Engineer: The target is a phage head-tail adaptor from Bacillota: MQGRLDKRIVVWGNIEFDNEIDEKDFGPREIKTIWAQIIPQTSSLQKQQTDTILSNTTHKVIVRYGAGKDITQDMWFIYQGHRLDIKYVLDPYFSHQFLEIFCEEIIGG

The starting antibody Fv, numbered sequentially along each chain, is: VH: EVQLVESGGGLVQPGGSLRLSCAASGFTLSKFAMNWVRQAPGKGLEWVGQIRSKLNGGTTHYAESVKGRFTISRDDSKNSLYLQMNSLKTEDTAVYYCARFSNLRGYARGYWGQGTTVTVSS VL: DIVMTQTPLSLSVTPGQPASISCKSSQSLLDEDGDTFLNWVLQKPGQSPQRLIYEASKRVSGVPDRFSGSGSGTDFTLKISRVEAEDVGVYYCMQDLTLPTFGQGTKLEIK

Backbone model:
Amino acid sequence: MQGRLDKRIVVWGNIEFDNEIDEKDFGPREIKTIWAQIIPQTSSLQKQQTDTILSNTTHKVIVRYGAGKDITQDMWFIYQGHRLDIKYVLDPYFSHQFLEIFCEEIIGG
Amino acid sequence: EVQLVESGGGLVQPGGSLRLSCAASGFTLSKFAMNWVRQAPGKGLEWVGQIRSKLNGGTTHYAESVKGRFTISRDDSKNSLYLQMNSLKTEDTAVYYCARFSNLRGYARGYWGQGTTVTVSS
Amino acid sequence: DIVMTQTPLSLSVTPGQPASISCKSSQSLLDEDGDTFLNWVLQKPGQSPQRLIYEASKRVSGVPDRFSGSGSGTDFTLKISRVEAEDVGVYYCMQDLTLPTFGQGTKLEIK
Repeated sequence: MQGRLDKRIVVWGNIEFDNEIDEKDFGPREIKTIWAQIIPQTSSLQKQQTDTILSNTTHKVIVRYGAGKDITQDMWFIYQGHRLDIKYVLDPYFSHQFLEIFCEEIIGG
Repeated sequence: EVQLVESGGGLVQPGGSLRLSCAASGFTLSKFAMNWVRQAPGKGLEWVGQIRSKLNGGTTHYAESVKGRFTISRDDSKNSLYLQMNSLKTEDTAVYYCARFSNLRGYARGYWGQGTTVTVSS
Repeated sequence: DIVMTQTPLSLSVTPGQPASISCKSSQSLLDEDGDTFLNWVLQKPGQSPQRLIYEASKRVSGVPDRFSGSGSGTDFTLKISRVEAEDVGVYYCMQDLTLPTFGQGTKLEIK
């Protein structure tokens, strides 16, 4: 079943938040959980895309436009304990349907 | 300490042009979709247009009432948003706000500038 | 474009009494992730607009809990449980599922 958004991933970022004593704080926090498709990238696909940013990608993450429209490049995904750093986003359908988010997996931490 | 400050409003004749600026501080403007919203005297809020985040391609989108006449741009080095208004009409008379409408946790407060007034009159 | 329709367009309320404002969208604002792209915005006299409610029911930090939002899909309600003099202004619903659009506004006045 191609094109299914059947994985739950968690968006994280460094944000301002109210801590346990109602004081403003700043740091890494879970932002939201979204549906995604997670596609590992092959080496041949990476070679066909000669953009420097795309040469470092390990995964393509597909989300609905609404889920991804406010995500920024300094955010990351957590999926089953794996960290995926956001590198680049493409909108292959200008009708606001889906975003393709190219990620680099950070191993070991 | 997020701030948005609009400037560049004034009196202009129909058919004229005007360029509005929005200086952002306390956040990196290019990371977010940014909007222009206007309010004619005694009227409600009307969305004018949006420039998407740099990550989402930086594309621009406009209300039908201004499409083809208004152009949104930004300058990342100055952390500033612009609205170029051409072929102005009397119905473009309004206070113009720049605004950030994120629904993400930590950004959902929503920020509006103080507004800048554009008067289109002969 | 998603059309947002507010009712009533004007309210006159005795202080301490409840107020309710309805907003209907021309299409559902709920996405498949469970997020609802409905906002309530207040513009007090002489001030810039400010967001009160996002995601249909979530209060922005610092907004009094006498303000509550409810609804899903296409039908939404903002309630003020006990109106105070500082609540005077124009209330707008706004969607941002797609490109933003606003309702016509509801002017709240004190009797």

What does the site look like?

Analyst: It spans the target's helix from Tyr65 to Lys69, the following loop from Asp70 to Gln73, and neighbouring strands that mix hydrophobic residues such as Ile15, Trp35 and Val89 with charged ones such as Lys32 and Arg64. All structures and outcomes here are computational: a prediction, not an assay, decides each verdict.

Engineer: Each step is compared with the parent sequence, the best design so far. What does light-chain p.Asp96Ile do?

Analyst: It underperforms in silico and is dropped. It trades a CDR-L3 acid for a branched hydrophobe, but neither this variant nor the starting design docks reliably, so contacts cannot explain the result.

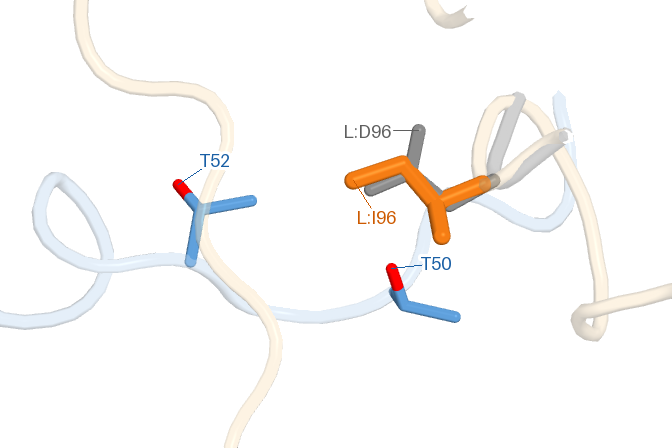
Light-chain p.Asp96Ile near target Thr50 and Thr52, with the old binder laid onto the new pose, the old side chain gray, the new one orange and target residues blue. Dashes in these pictures mark polar contacts in a single prediction; the text counts only contacts that most of the models share.

Engineer: And heavy-chain p.Lys31Arg with light-chain p.Asp33Asn?

Analyst: The pair is predicted to weaken binding. CDR-H1 keeps its positive charge while CDR-L1 loses a negative one. There is still no dependable complex to interpret, and the parent sequence stands.

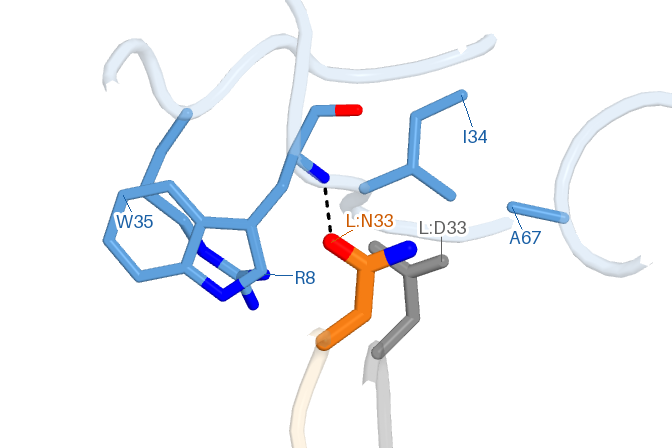
Light-chain p.Asp33Asn beside target Arg8, Ile34 and Trp35.

Engineer: What about heavy-chain p.Asn103His with light-chain p.Asp35Thr?

Analyst: That also underperforms in silico and is set aside. A ring replaces an amide in CDR-H3 and CDR-L1 loses an acid, but the binder's placement is too uncertain to suggest a cause.

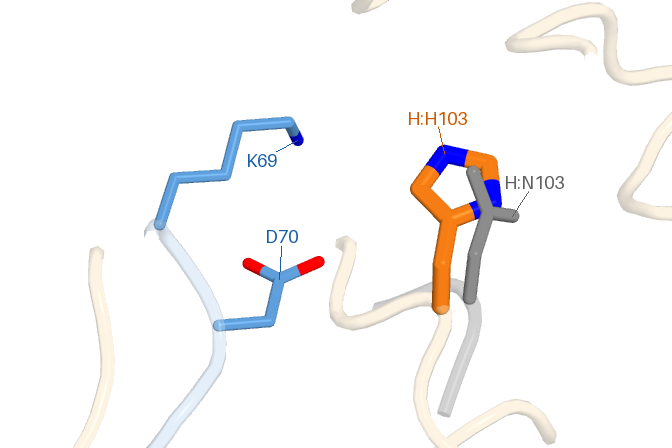
Heavy-chain p.Asn103His beside target Lys69 and Asp70.

Engineer: How does light-chain p.Thr98Tyr fare?

Analyst: It is predicted to strengthen binding and enters the parent sequence. The Fv now settles into a credible pose, with this CDR-L3 tyrosine against target Tyr65. The aromatic ring plausibly reaches a surface that the short threonine cannot cover.

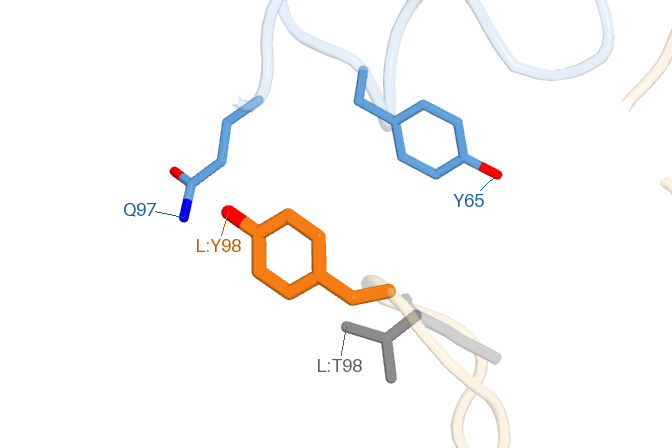
Light-chain p.Thr98Tyr beside target Tyr65 and Gln97.

Engineer: What follows from heavy-chain p.Gly106Ile with light-chain p.Asp33Leu and p.Leu97Trp?

Analyst: Predicted binding weakens sharply, so none is kept. In the parent sequence, light-chain Asp33 forms a salt bridge with target Arg8, rests on Ile34 and Trp35, and hydrogen-bonds to the Trp35 backbone. Leucine's side chain can make neither polar interaction. Heavy-chain Gly106 and light-chain Leu97 only graze the target, and extra bulk may not fit there. The variant has no reliable pose, and any of the three could be responsible.

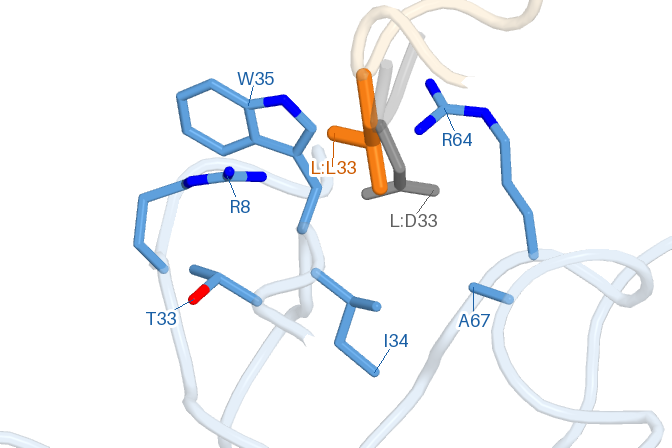
Light-chain p.Asp33Leu, laid onto the earlier design's pose, near target Arg8, Ile34, Trp35 and Arg64.

Engineer: What about reversing a charge with heavy-chain p.Arg105Glu?

Analyst: It underperforms in silico, so arginine stays. This CDR-H3 arginine sits close to target Arg29, which might make an acid look attractive. However, it also lies against target Ile15 and hydrogen-bonds to the Glu30 backbone, whereas glutamate only brushes Ile15 and Ile31. Elsewhere, heavy-chain Arg52 gains a salt bridge to target Asp91, and heavy-chain Leu55 loses target Ile71. The lost packing and hydrogen bond seem to outweigh any electrostatic gain.

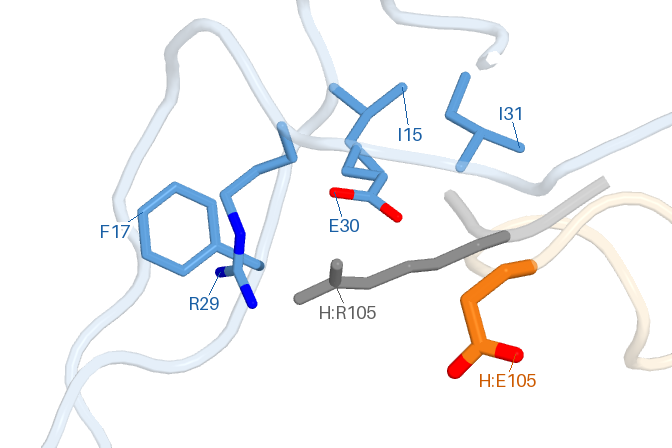
Heavy-chain p.Arg105Glu among target Ile15, Arg29, Glu30 and Ile31.

Engineer: And heavy-chain p.Leu55Val with light-chain p.Asp33Trp?

Analyst: Together they are predicted to weaken binding greatly and are discarded. Heavy-chain Leu55, in CDR-H2, nestles among target Ile71, Thr72, Gln73, Ile86, Tyr88 and Val89, and the shorter valine may not fill that space. Tryptophan meanwhile removes the light-chain acid that pairs with target Arg8. The complex becomes uncertain, and the two effects cannot be separated.

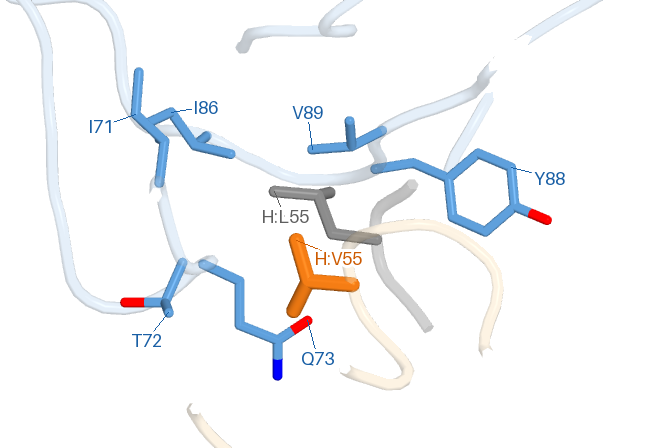
Heavy-chain p.Leu55Val among target Ile71, Gln73, Ile86, Tyr88 and Val89.

Engineer: Take heavy-chain p.Phe32Arg and p.Gly106Leu with light-chain p.Tyr98Arg. What happens?

Analyst: The variant underperforms badly in silico, leaving the parent sequence unchanged. Heavy-chain Phe32 normally leans on target Thr72, and light-chain Tyr98 on target Tyr65. Both rings become flexible cations while the CDR-H3 glycine gains bulk, and no convincing pose survives. Lost aromatic packing is one possible cause, and a constrained loop is another.

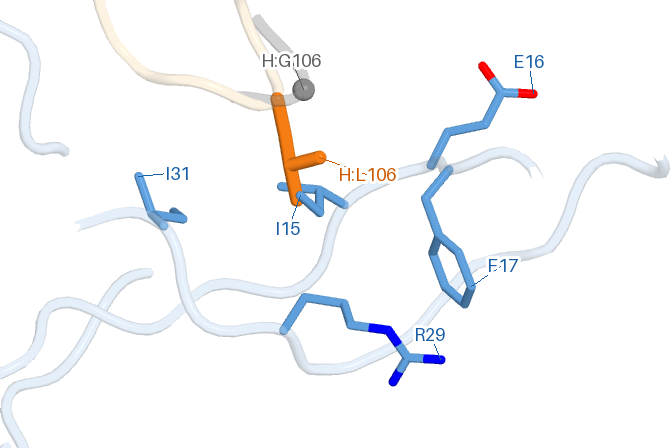
Heavy-chain p.Gly106Leu, laid onto the earlier design's pose, near target Ile15, Glu16 and Phe17.

Engineer: What of heavy-chain p.Asn103Ser with light-chain p.Glu32Gly and p.Pro100Ile?

Analyst: This step outperforms the parent sequence in silico, and all three substitutions carry forward. Heavy-chain Ser103 keeps the backbone hydrogen bond to target Asp70 and adds one through its hydroxyl. Light-chain Gly32 gives up glutamate's hydrogen bond to target Trp35 and salt bridge to Arg64, but light-chain Asp33 takes over that arginine. Light-chain position 100 makes no lasting contact either way.

Elsewhere, heavy-chain Asn56 reaches target Val89, and heavy-chain Arg105 is no longer close to target Arg29. Heavy-chain Leu55 loses target Ile71, and light-chain Asp96 loses its salt bridge to target Lys69. The serine's new bond may help, but its share is not isolated.

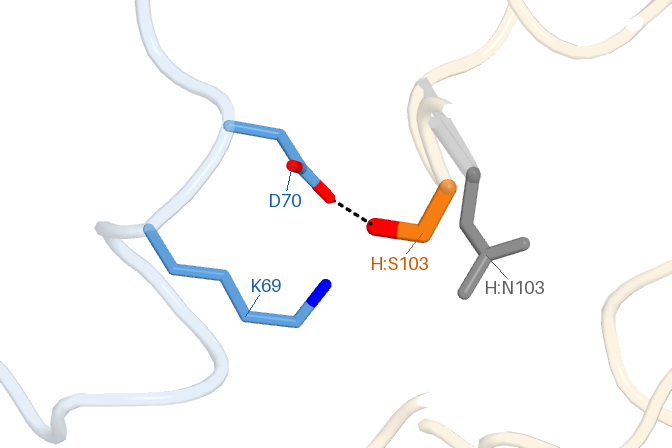
Heavy-chain p.Asn103Ser beside target Lys69 and Asp70.

Engineer: How about heavy-chain p.Leu55His with light-chain p.Gly32Asp?

Analyst: Binding is predicted to weaken, so neither stays. Histidine keeps the backbone hydrogen bond to target Val89 and bonds to Gln73, but abandons leucine's packing against Thr72, Ile86, Tyr88 and Val89. Light-chain Asp32 pairs with target Arg64 while light-chain Asp33 lets go of it. The step thus appears to sacrifice hydrophobic contact while merely relocating a salt bridge.

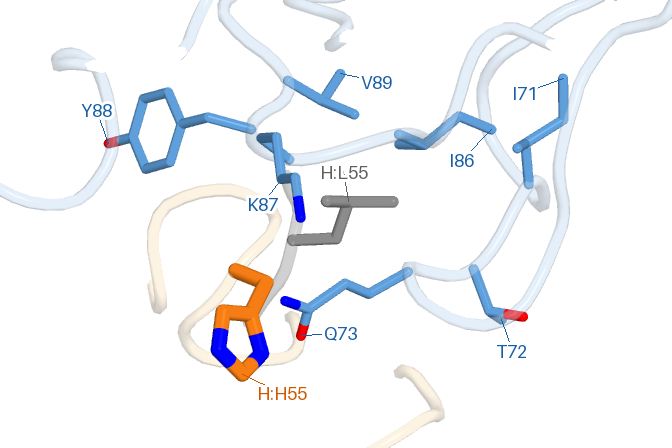
Heavy-chain p.Leu55His among target Gln73, Ile86, Tyr88 and Val89.

Engineer: And heavy-chain p.Phe32Asn, p.Thr59Phe and p.Leu104His together?

Analyst: They underperform by a wide margin in silico and are dropped. Heavy-chain Leu104 lies against target Ile31, Lys32, Asp70 and Met75, a partly greasy patch that probably suits histidine less well. The heavy-chain ring on target Thr72 also disappears, while heavy-chain Thr59 has no stable contact to lose. The variant cannot be placed reliably, and the blame remains unassigned.

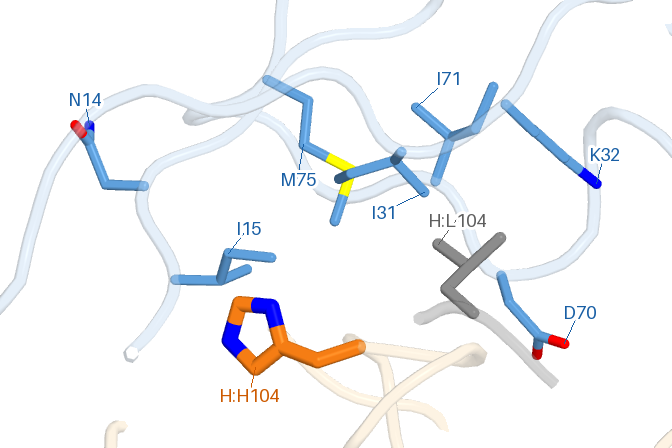
Heavy-chain p.Leu104His, laid onto the earlier design's pose, near target Ile31, Lys32, Asp70 and Met75.

Engineer: What does light-chain p.Leu99Trp do?

Analyst: Predicted binding is essentially unchanged, and the parent sequence keeps leucine. Tryptophan reaches target His96, whereas leucine has no consistent partner. An added contact does not necessarily bring an advantage.

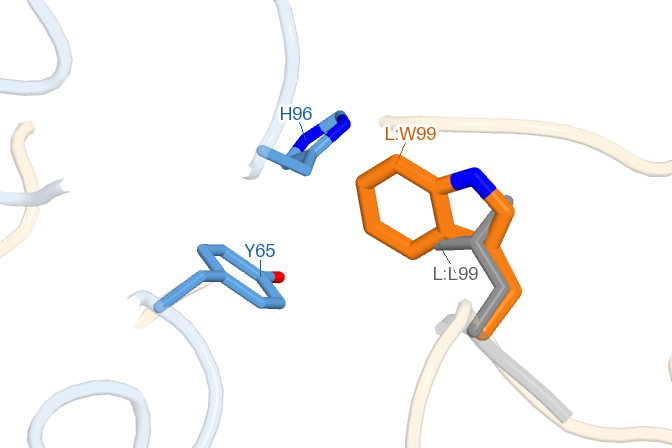
Light-chain p.Leu99Trp beside target Tyr65 and His96.

Engineer: What about heavy-chain p.Lys31Ser with p.Asn56Phe?

Analyst: The pair is predicted to strengthen binding, and both join the parent sequence. Where asparagine meets only target Val89, phenylalanine covers Lys69, Val89 and Leu99. Heavy-chain Leu55 regains target Ile71, and light-chain Tyr98 again rests on target Tyr65. Serine forfeits lysine's salt bridge to target Asp74 and only skims Thr72 and Gln73. Broader hydrophobic packing by CDR-H2 is a likely explanation, though neither substitution appears alone.

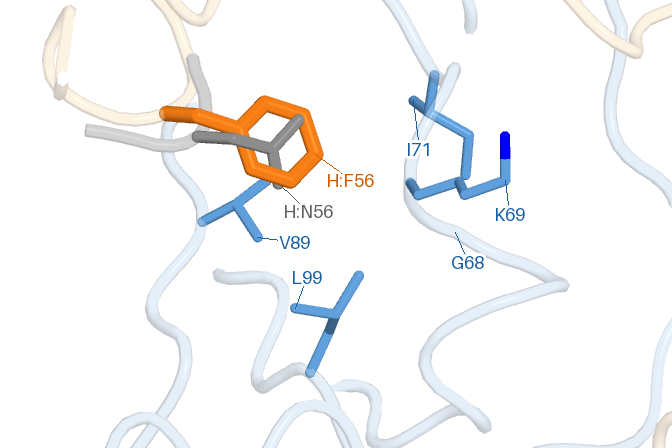
Heavy-chain p.Asn56Phe among target Lys69, Ile71, Val89 and Leu99.

Engineer: At those same positions, how do heavy-chain p.Ser31Gly and p.Phe56Pro fare?

Analyst: They underperform severely in silico and are not kept. Glycine, like serine, scarcely reaches the target. Proline retains just a glancing contact with target Val89, and neighbouring heavy-chain Leu55 loses target Ile71, Ile86 and Tyr88. That suggests proline both removes the aromatic surface and distorts the loop that presents the leucine.

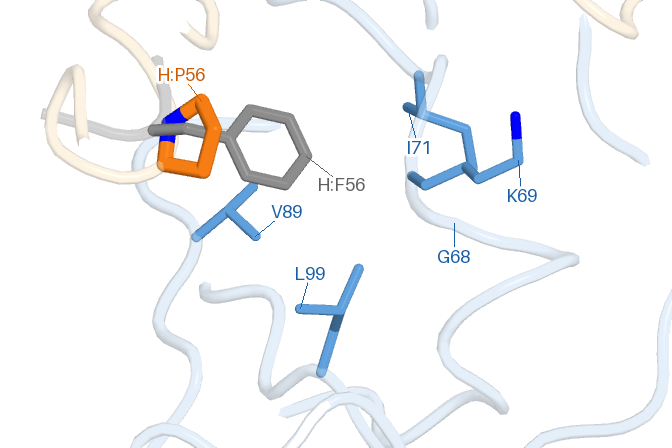
Heavy-chain p.Phe56Pro among target Lys69, Ile71, Val89 and Leu99.

Engineer: And heavy-chain p.Ser31Asp with light-chain p.Leu97Val?

Analyst: Predicted binding weakens steeply, so the parent sequence holds. Heavy-chain Ser31 only skims the target, as does light-chain Leu97 near target Tyr65, Gly66 and Lys69, yet the pose becomes unreliable. Such faint contacts do not explain the size of the loss. Repulsion between the new acid and target Asp74 is only a possibility.

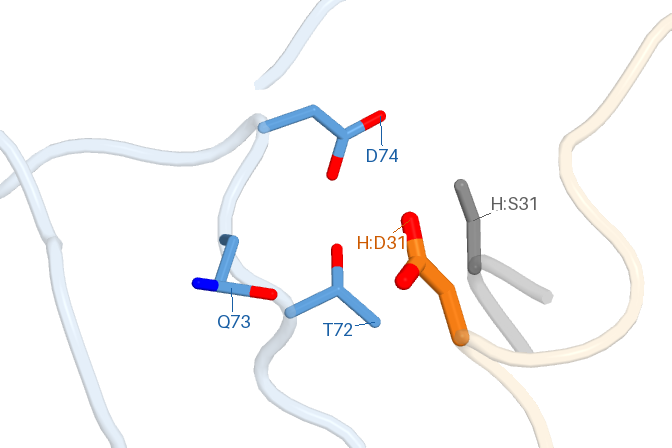
Heavy-chain p.Ser31Asp beside target Thr72, Gln73 and Asp74.

Engineer: What comes of light-chain p.Gly32Trp with p.Asp96Tyr?

Analyst: In silico it underperforms heavily and is rejected. Light-chain Gly32 sits at the edge of target Trp35 and Arg64, while light-chain Asp96 makes a backbone hydrogen bond to target Lys69 despite the like charge of nearby Asp70. With both replaced, no trustworthy complex emerges, perhaps because one or both large rings crowd the interface.

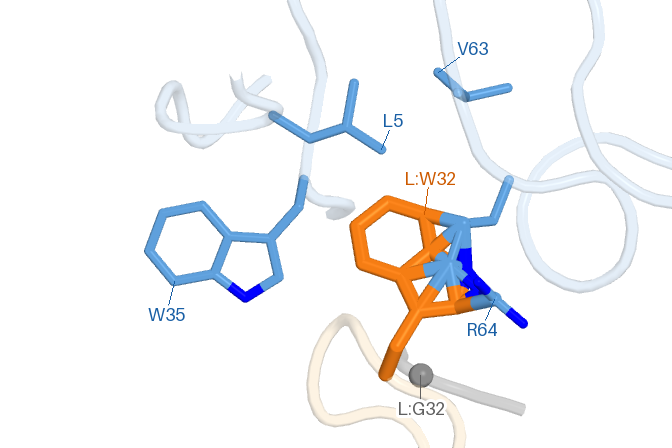
Light-chain p.Gly32Trp near target Leu5, Trp35 and Arg64.

Engineer: How about heavy-chain p.Gly106Asp with light-chain p.Gly32Glu and p.Asp33Leu?

Analyst: This step is predicted to weaken binding greatly and is also discarded. Heavy-chain Asp106 meets target Ile15 more fully than glycine does, and light-chain Glu32 forms a salt bridge with target Arg64. Light-chain Leu33 touches target Leu5, Trp35 and Arg64, but lacks aspartate's salt bridge, its Ile34 contact and its hydrogen bond to the Trp35 backbone. Those losses may matter most, although giving up the CDR-H3 glycine could also be costly.

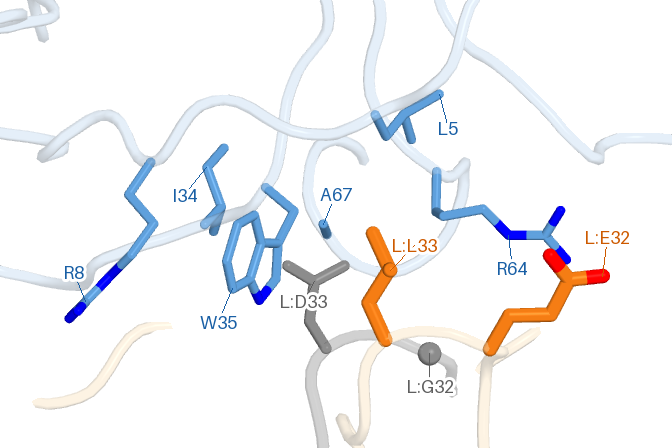
Light-chain p.Asp33Leu and p.Gly32Glu near target Leu5, Ile34, Trp35 and Arg64.

Engineer: Which design comes out best overall?

Analyst: The one carrying heavy-chain p.Lys31Ser, p.Asn56Phe and p.Asn103Ser with light-chain p.Glu32Gly, p.Thr98Tyr and p.Pro100Ile. It far outperforms the start in silico, with moderate confidence in the modelled interface.

Its sequence is: VH: EVQLVESGGGLVQPGGSLRLSCAASGFTLSSFAMNWVRQAPGKGLEWVGQIRSKLFGGTTHYAESVKGRFTISRDDSKNSLYLQMNSLKTEDTAVYYCARFSSLRGYARGYWGQGTTVTVSS VL: DIVMTQTPLSLSVTPGQPASISCKSSQSLLDGDGDTFLNWVLQKPGQSPQRLIYEASKRVSGVPDRFSGSGSGTDFTLKISRVEAEDVGVYYCMQDLYLITFGQGTKLEIK

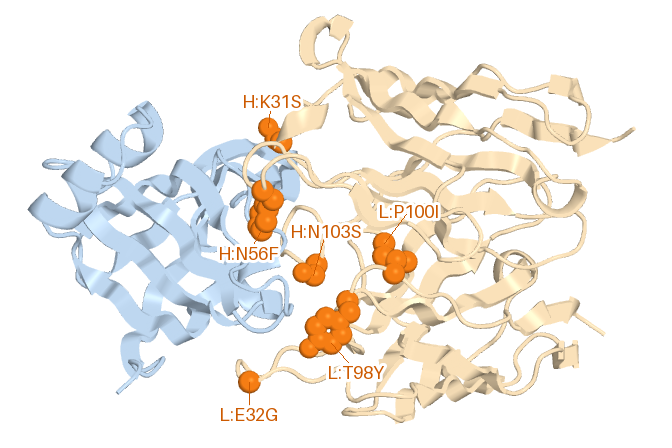
The whole final complex, with the target pale blue, the binder pale orange and side chains that differ from the start as orange spheres.

Engineer: So what does this target want from a binder?

Analyst: The predictions favor hydrophobic packing supported by well-placed polar groups. On the heavy chain, that means Leu55 and an aromatic residue at 56 around target Val89, Phe32 on target Thr72, and Leu104 and Tyr107 against target Met75. Heavy-chain Ser103 offers a small hydroxyl to target Asp70, while heavy-chain Arg52 and Arg105 bond to the target backbone at Lys69 and Glu30, respectively.

On the light chain, they favor Tyr98 against target Tyr65 and His96, Phe37 against the target helix, and acids at 33 and 35 facing target Arg64 and Lys32. Light-chain Tyr98 and heavy-chain Arg105 have support from single substitutions, while the other preferences rest mainly on combined steps or modelled contacts.

The predictions argue against an acid at heavy-chain 105. With less certainty about individual causes, they also disfavor a shorter or polar residue at heavy-chain 55, proline at heavy-chain 56, and replacing heavy-chain Gly106 or light-chain Asp33 or Asp96. Above all, they favor new contacts that leave the central packing and hydrogen bonds in place.